# Fitting a minibinder to a bacterial HIT protein

How does a helical binder grip a surface made largely of loops, where greasy side chains sit among charged ones? Covering nonpolar groups pays, but taking water away from polar ones has a cost. That is the problem this site on a bacterial histidine triad (HIT) protein poses for a 66-residue minibinder.

The target sequence: MRKEDCLFCKIVAGEIPSAKVYEDDRVLAFEDVNPQMPVHTLIVPKNHYDNIGDGIPDDEMGYLFNTVKKIAELKGIAESGYRVIVNTNDDAQQSVHHIHVHVLGGAPMNSGDPSAK

The starting binder: SKKEREKEYKKAEKATRAEAKKQGYSDKQIDKALKKFAKFLKKHPGIPASMIRPLMLNYVVALLRQ

A model of the two together, with the target as the first chain:
């Protein structure tokens, strides 16, 4: 399942180049083009869902999140630590409306608490 | 409009160049990647103007990283 006007569907289809980290028949992981940490990898399902509330089946959700372990190992941050973020809709600043899981690491991080300002 | 689309393309090109230079790529490398993006965009006339900036950024930076 793909959406014609989706940036990440075009990346999955190979129509737009990406710096691939991992790929199988269900997911694609590639480097964010504007990294916020020394390691900033995105994992996307190959099927299009706008966000985690868009009816993604349990098995696809589980597979997607289980891929994080593979990325952390491939990027060398499994021991040192990493943060996993999924943004949904405007208040969370989801810019591309295709589920993508951020894997961030490679340096110490500040608190992720939005109330701490 | 064609005028609006051309304006958006130039804005996207400026922003993309700034980001790629921040990441350490030369103007020559960026120009080459922008040429490839322009050819890609010609083959996809249905792409709306609103997608040009994010599409160009992703295409160009990913190509440069290869």
């Amino acid at each position: 399942m793909r959406k014609e006007d989706c940036l990440f569907c075009k990346i999955v289809a190979g129509e737009i180049p990406s710096a691939k980290v991992y790929e199988d028949d269900r997911v694609l992981a590639f480097e964010d083009v504007n990294p916020q940490m020394p390691v900033h990898t995105l994992i996307v399902p190959k099927n299009h869902y706008d966000n985690i509330g868009d009816g993604i089946p349990d098995d696809e959700m589980g597979y997607l999140f289980n891929t994080v372990k593979k990325i952390a190992e491939l990027k060398g941050i499994a021991e040192s630590g990493y943060r996993v973020i999924v943004n949904t809709n405007d208040d969370a600043q989801q810019s591309v409306h295709h589920i993508h899981v951020h894997v961030l690491g490679g340096a110490p991080m500040n608190s992720g608490d939005p109330s701490a300002k | 409009s064609k005028k609006e689309r051309e304006k958006e393309y130039k804005k996207a090109e400026k922003a993309t160049r700034a980001e790629a230079k921040k990441q350490g790529y030369s103007d020559k490398q960026i120009d080459k990647a922008l040429k490839k993006f322009a050819k890609f965009l010609k083959k996809h006339p249905g792409i709306p103007a609103s997608m040009i900036r994010p599409l160009m950024l992703n295409y160009v930076v990913a190509l440069l990283r290869q």

All structures and binding effects here are computed, and none has been measured at the bench. Each design is made from the running best, initially the starting binder, which the prediction cannot place reliably on the target.

## Valine in place of Gln23

Does valine suit the binder's first helix, where Gln23 has no dependable contacts yet? The design comes out behind in the prediction. It too lacks a settled position, so contacts cannot explain the loss.

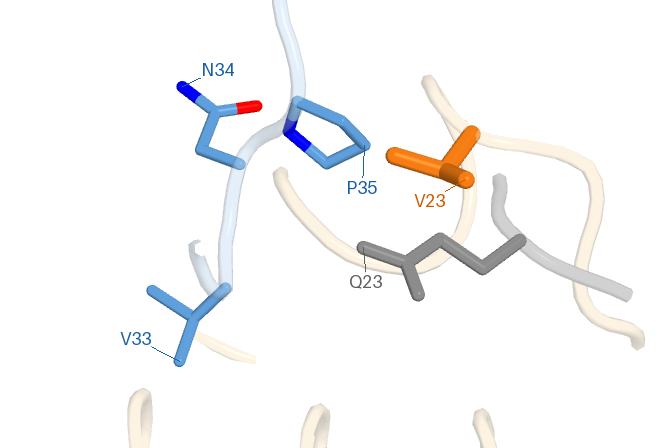
Valine in place of Gln23 near target Val33, Asn34 and Pro35, with the old side chain gray, the new one orange and target residues blue. These views use one predicted model apiece and draw its polar contacts as dashes; some don't hold up in repeat predictions, and the text doesn't count them.

## Isoleucine in place of Ala62

What about bulkier isoleucine in the third helix, where Ala62 has no known partner? Predicted affinity decreases, and the binder's placement remains uncertain.

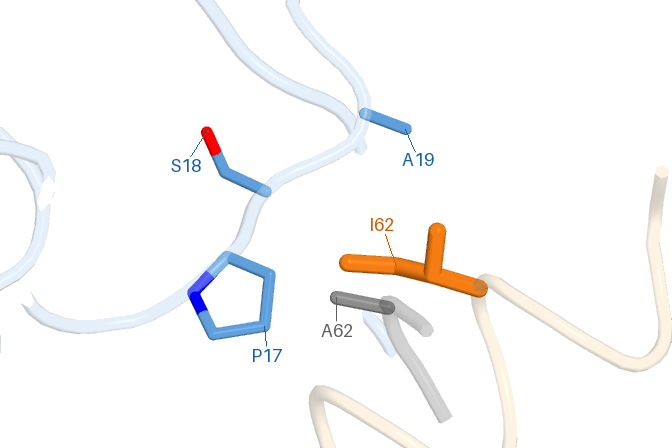
Isoleucine in place of Ala62, beside target Pro17, Ser18 and Ala19.

## Aspartate in place of Arg65

Arg65, near the end of that helix, also has no assignable contacts. What does reversing its charge do? Aspartate is predicted to weaken binding, with no trustworthy geometry to show why.

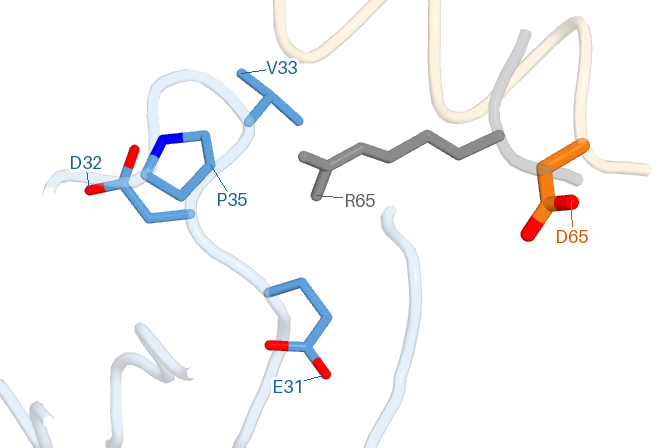
Aspartate in place of Arg65, near target Glu31, Asp32 and Val33.

## Lysine in place of Pro54, histidine in place of Gln66

How do a lysine in the third helix and a histidine at the chain's end fare, replacing residues with no established partners? The modelled interaction gets weaker. The binder is still unplaced, and neither mutation can be singled out.

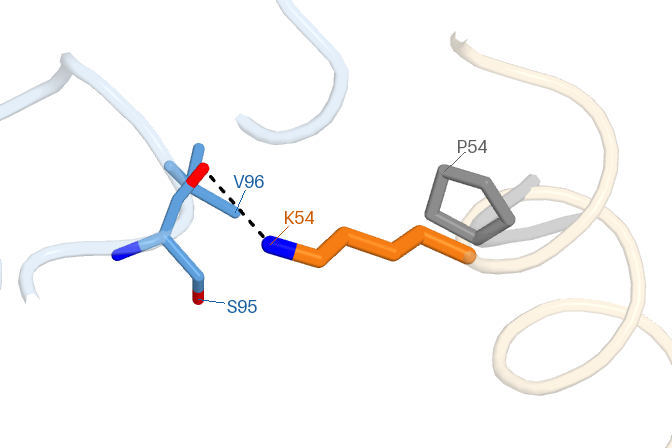
Lysine in place of Pro54, with target Ser95 and Val96.

## Isoleucine in place of Leu55, glutamate in place of Arg65

Neither old residue has defined contacts. Does reshaping one and making the other acidic matter? Predicted affinity stays about level. Ile55 does rest against target Leu7, and Glu65 grazes target Ala19, but the starting binder remains the running best.

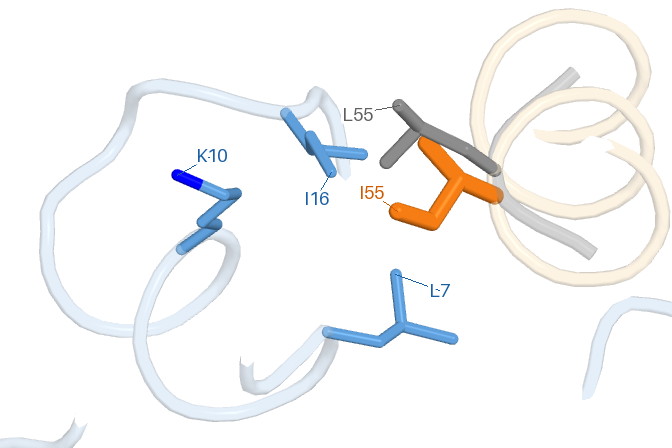
Isoleucine in place of Leu55, near target Leu7, Lys10 and Ile16.

## Tryptophan in place of Glu19, isoleucine in place of Asn58, leucine in place of Ala62

What happens when these first- and third-helix positions, all without clear partners, become more hydrophobic? The design falls behind in the prediction. The added nonpolar surface brings no reliable placement.

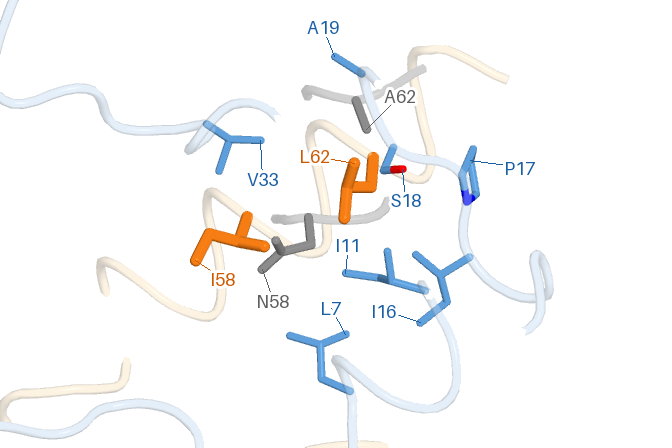
Leucine in place of Ala62 and isoleucine in place of Asn58, near target Leu7, Ile11, Ile16 and Pro17.

## Glutamine in place of Asn58

Asn58, in the third helix, has no settled contacts. Does lengthening it by one methylene make a difference? The modelled interface improves greatly, and this becomes the running best.

Gln58 lies against target Leu7, Ile11 and Ile16 and hydrogen bonds to the backbone of target Pro17. The extra carbon probably lets the amide reach that backbone while the stem meets the hydrophobic cluster. Asparagine is shorter, and isoleucine's side chain cannot form the bond.

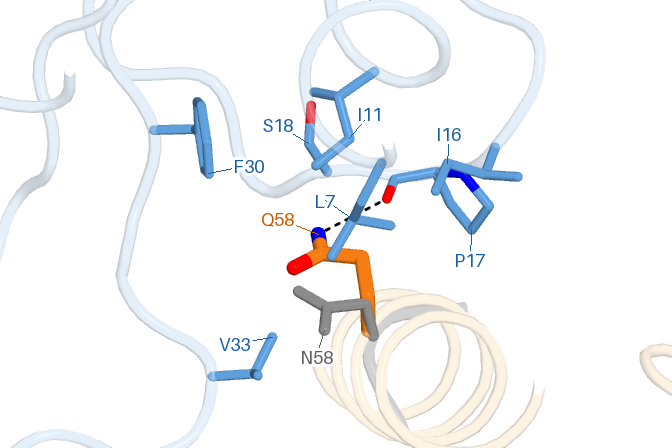
Glutamine in place of Asn58, among target Leu7, Ile11, Ile16 and Pro17.

## Methionine in place of Glu19, glycine in place of Ala62

With the binder now positioned, its Glu19 touches target Asn34, and its Ala62 meets target Pro17 and Ser18. What comes of removing the charge from one and the methyl from the other? Predicted affinity increases, and both mutations carry forward.

Met19 keeps the Asn34 contact, while Gly62 only skims the target. Binder Gln66 gains a hydrogen bond to the backbone of target Ser18, and binder Met51 leaves target Lys10. Glycine may let the helix end settle closer, though either mutation could be responsible.

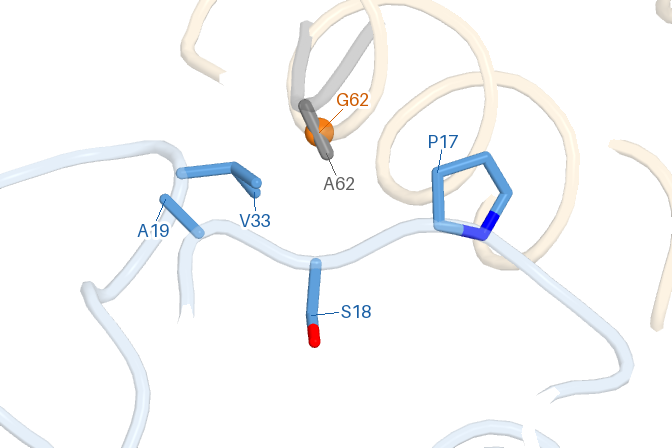
Glycine in place of Ala62, facing target Pro17, Ser18, Ala19 and Val33.

## Methionine in place of Arg65

Arg65 leans on target Glu31 and hydrogen bonds to the backbone of target Asp32. How does uncharged methionine compare? The modelled interaction gets stronger, giving a new running best.

Met65 contacts target Ala19 and Val33 instead. Covering those nonpolar side chains plausibly outweighs a polar contact that requires partly stripping water from a charge.

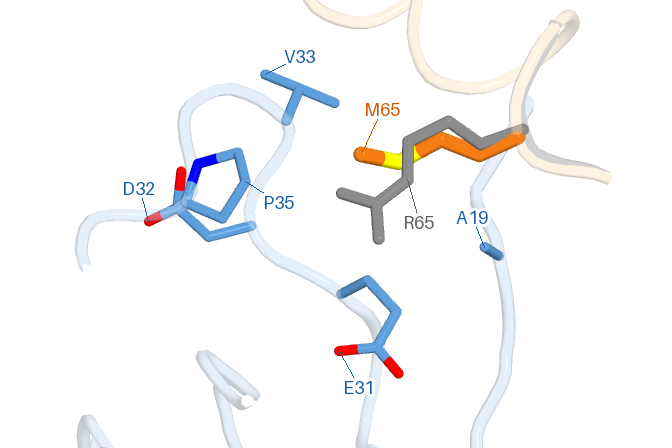
Methionine in place of Arg65, with target Ala19, Glu31, Asp32 and Val33.

## Tryptophan in place of Gln23

Gln23 now hydrogen bonds to the backbone of target Val33. What does a large aromatic ring do here? The modelled interface deteriorates sharply.

Trp23 rests on target Pro35, but the hydrogen bond is gone, which is the likely cost. Elsewhere, binder Met65 picks up target Glu31 and binder Met51 loses target Asp5.

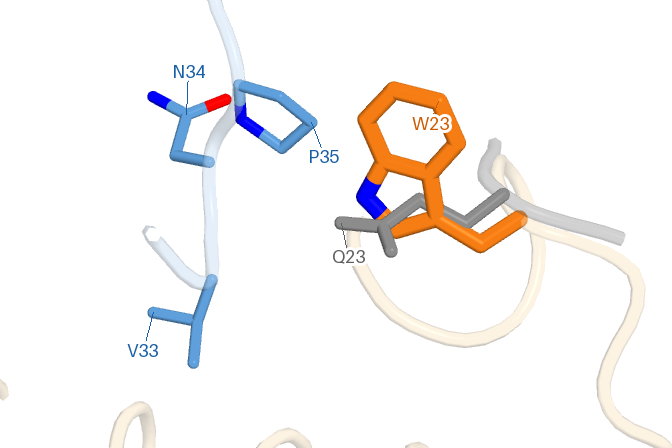
Tryptophan in place of Gln23, alongside target Val33, Asn34 and Pro35.

## Tryptophan in place of Leu63, alanine in place of Gln66

Leu63 covers target Pro17, and Gln66 bonds to the backbone of target Ser18. What if the first grows and the second shrinks? Predicted affinity decreases steeply.

Trp63 finds no partner beyond Pro17, Ala66 merely brushes target Ser18 and Ala19, and binder Met51 parts from target Asp5. The missing hydrogen bond is a reasonable suspect, but tryptophan's bulk may contribute.

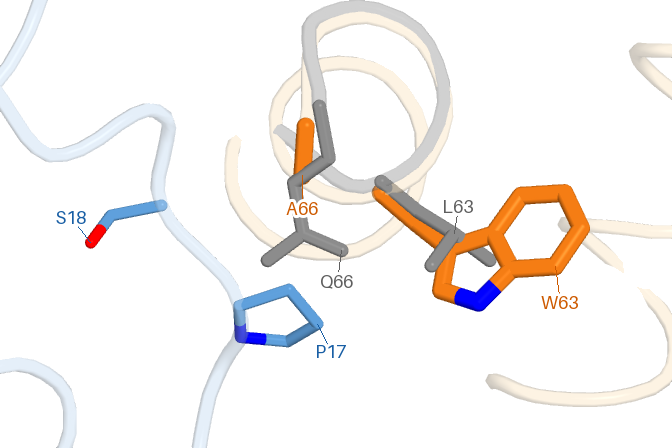
Alanine in place of Gln66 and tryptophan in place of Leu63, by target Pro17 and Ser18.

## Asparagine in place of His44

His44 sits in a binder loop with no lasting target contact. Does asparagine change anything? The prediction is essentially a tie, so histidine stays. Asn44 does not engage the target either, which probably explains the result.

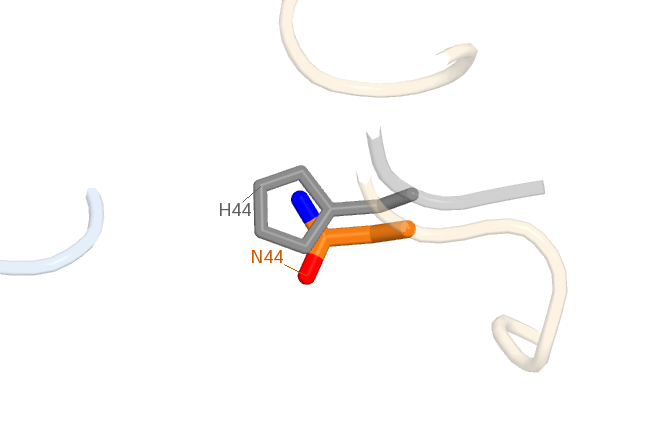
Asparagine in place of His44, with no target residue near enough to draw.

## Tyrosine in place of Gly62

Gly62 lightly touches target Pro17, Ser18, Ala19 and Val33. Is there room for tyrosine? The mutation is predicted to weaken binding.

Tyr62 presses against the first three, but binder Leu57, Tyr59 and Leu63 lose target Val33, Ile16 and Pro17, respectively. The ring seems to prop the helix away, consistent with the earlier setbacks involving isoleucine and leucine here.

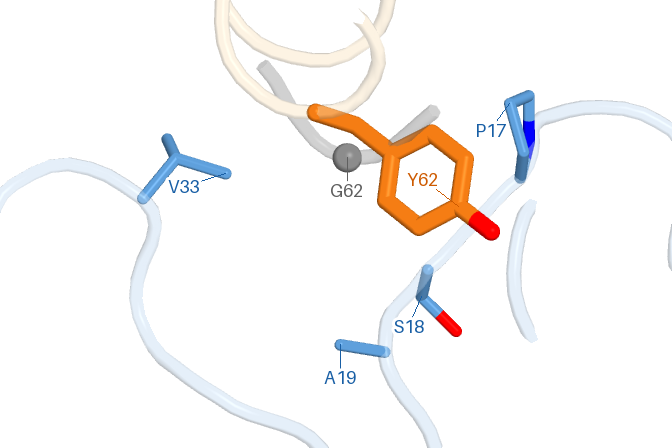
Tyrosine in place of Gly62, opposite target Pro17, Ser18, Ala19 and Val33.

## Leucine in place of Val61

Val61 sits against target Val33. Does leucine's extra reach count? The modelled interface is about as good as before, and valine is retained. Leu61 meets the same residue, apparently doing the same job, while binder Met65 trades target Ala19 for Glu31.

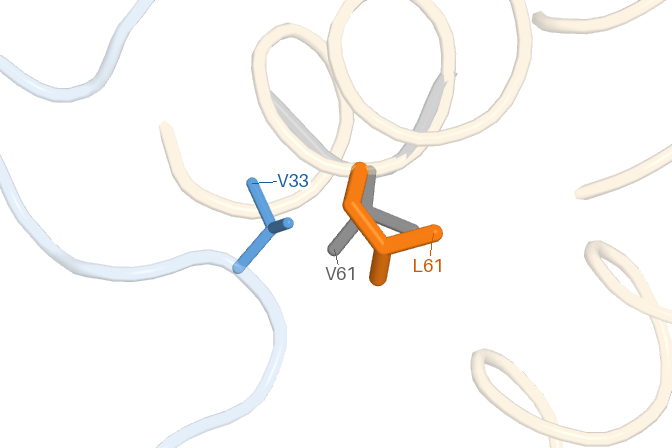
Leucine in place of Val61, next to target Val33.

## Valine in place of Leu57, arginine in place of Gln58, alanine in place of Tyr59

Leu57 contacts target Val33, Gln58 joins the target's hydrophobic cluster and Pro17 backbone, and Tyr59 covers target Ile16 and Pro17. What follows from changing all three? The modelled interaction gets much weaker.

The binder no longer has a reliable position. Trimming two side chains while putting a charge by the cluster could explain this, but the effects cannot be separated.

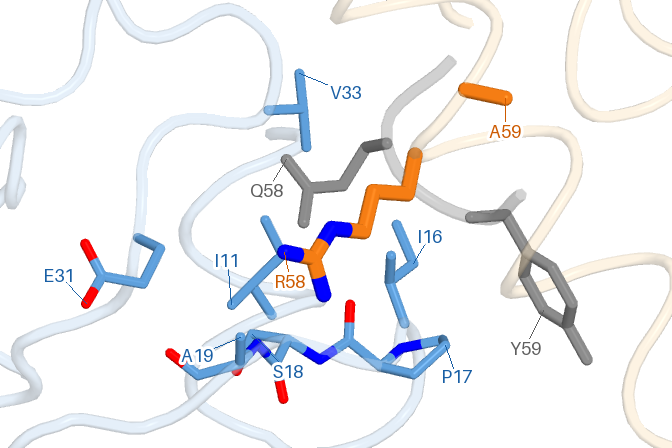
Arginine in place of Gln58 and alanine in place of Tyr59, near target Ile11, Ile16, Pro17 and Val33.

## Valine in place of Gln23, isoleucine in place of Leu57

Both old residues hold target Val33, Gln23 by a backbone hydrogen bond and Leu57 by nonpolar contact. How do beta-branched replacements fare? The design comes out far behind in the prediction.

Val23 has no stable partner and Ile57 hardly reaches Val33, although binder Met65 gains target Glu31. Both mutations may hurt, and every design that replaces Gln23 has lost ground.

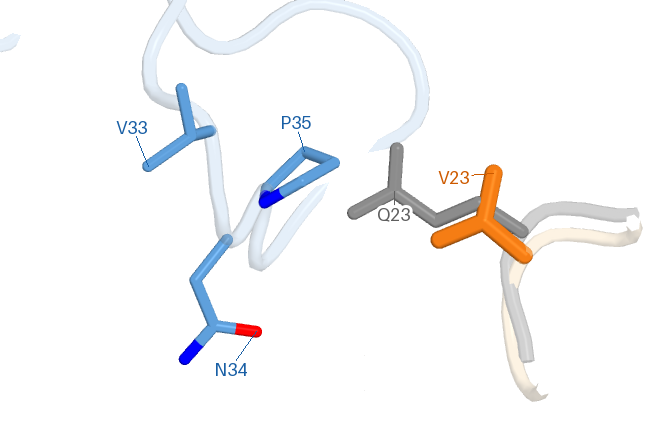
Valine in place of Gln23, shown with target Val33, Asn34 and Pro35.

## Phenylalanine in place of Leu55

Leu55 touches target Ile16. What does an aromatic ring offer? Predicted affinity hardly moves, and the running best stands.

Phe55 spreads across target Leu7, Lys10 and Ile16, while binder Met51 loses target Asp5 and binder Met65 loses target Ala19. The gains and losses may cancel.

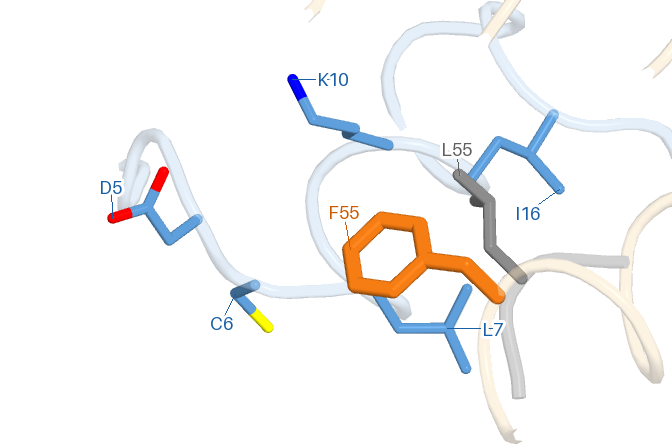
Phenylalanine in place of Leu55, with target Leu7, Lys10 and Ile16.

## Leucine in place of Met51, glutamine in place of Met65

Met51 rests on target Asp5, and Met65 on target Ala19 and Val33. Do they need to be methionines? The designs finish roughly even in the prediction, so neither mutation is kept.

Leu51 preserves the Asp5 contact, Gln65 hydrogen bonds to the backbone of target Asp32, and binder Gln23 adds target Pro35. Glutamine may make up for lost packing by bonding as arginine does, without the charge.

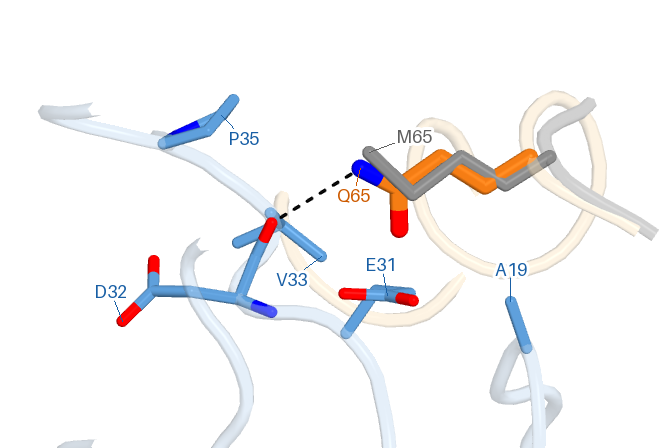
Glutamine in place of Met65, near target Ala19, Asp32 and Val33.

## Glutamine in place of Met51 and Pro54, tyrosine in place of Leu55

Early in the third helix, Met51 meets target Asp5, Pro54 grazes target Leu7, and Leu55 contacts target Ile16. What do two amides and a phenol do here? Together they are predicted to strengthen binding, and all three are kept.

Gln51 has no persistent contact. Gln54 lies on target Leu7 and hydrogen bonds to the backbone of target Ser95. Tyr55 covers the same residues as phenylalanine but adds a hydrogen bond to the backbone of target Leu7. The new bonds are a plausible reason, although no design isolates any of these mutations.

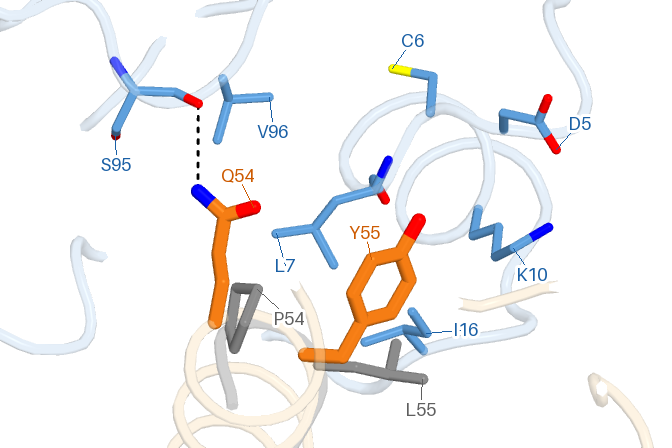
Tyrosine in place of Leu55 and glutamine in place of Pro54, among target Leu7, Lys10, Ile16 and Ser95.

## What this target wants

That design is the best overall, far ahead of the start in the prediction and with a confidently modelled interface. It carries the new residues Met19, Gln51, Gln54, Tyr55, Gln58, Gly62 and Met65.

Its sequence: SKKEREKEYKKAEKATRAMAKKQGYSDKQIDKALKKFAKFLKKHPGIPASQIRQYMLQYVVGLLMQ

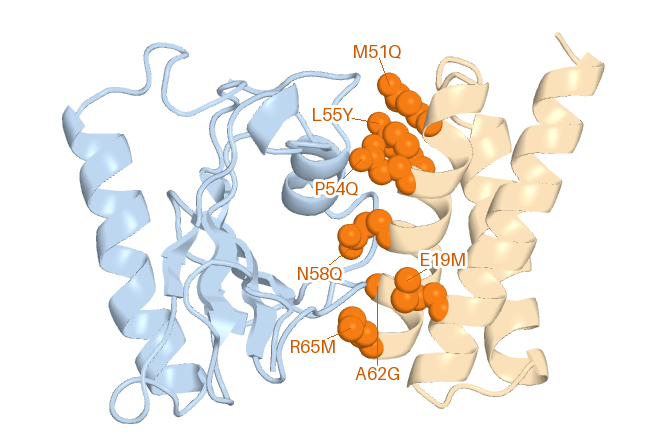
The whole final complex, with the target pale blue, the binder pale orange and side chains that differ from the start as orange spheres.

The predictions favor neutral side chains that can hydrogen bond to the target's backbone. The clearest case is binder Gln58, which reaches target Pro17 while lying against Leu7 and Ile11. Binder Gln23, Gln54, Tyr55 and Gln66 repeat the theme at target Val33, Ser95, Leu7 and Ser18, respectively, though the last three are tested only alongside other mutations.

Around those bonds, the models favor nonpolar packing. Binder Phe40, Tyr55, Tyr59 and Leu63 cover the target's Ile16 and Pro17 stretch, binder Leu57, Val61 and Met65 gather at target Val33, and binder Met19 rests on target Asn34. Binder position 61 accepts valine or leucine, position 65 appears to prefer an uncharged residue, and position 62 does best kept tiny.

The predictions argue against bulk at binder position 62, against trading the glutamines at 23, 58 or 66 for nonpolar side chains, and against disrupting 57 through 59 together. Extra contact seems to help little when it costs a neighbor its grip.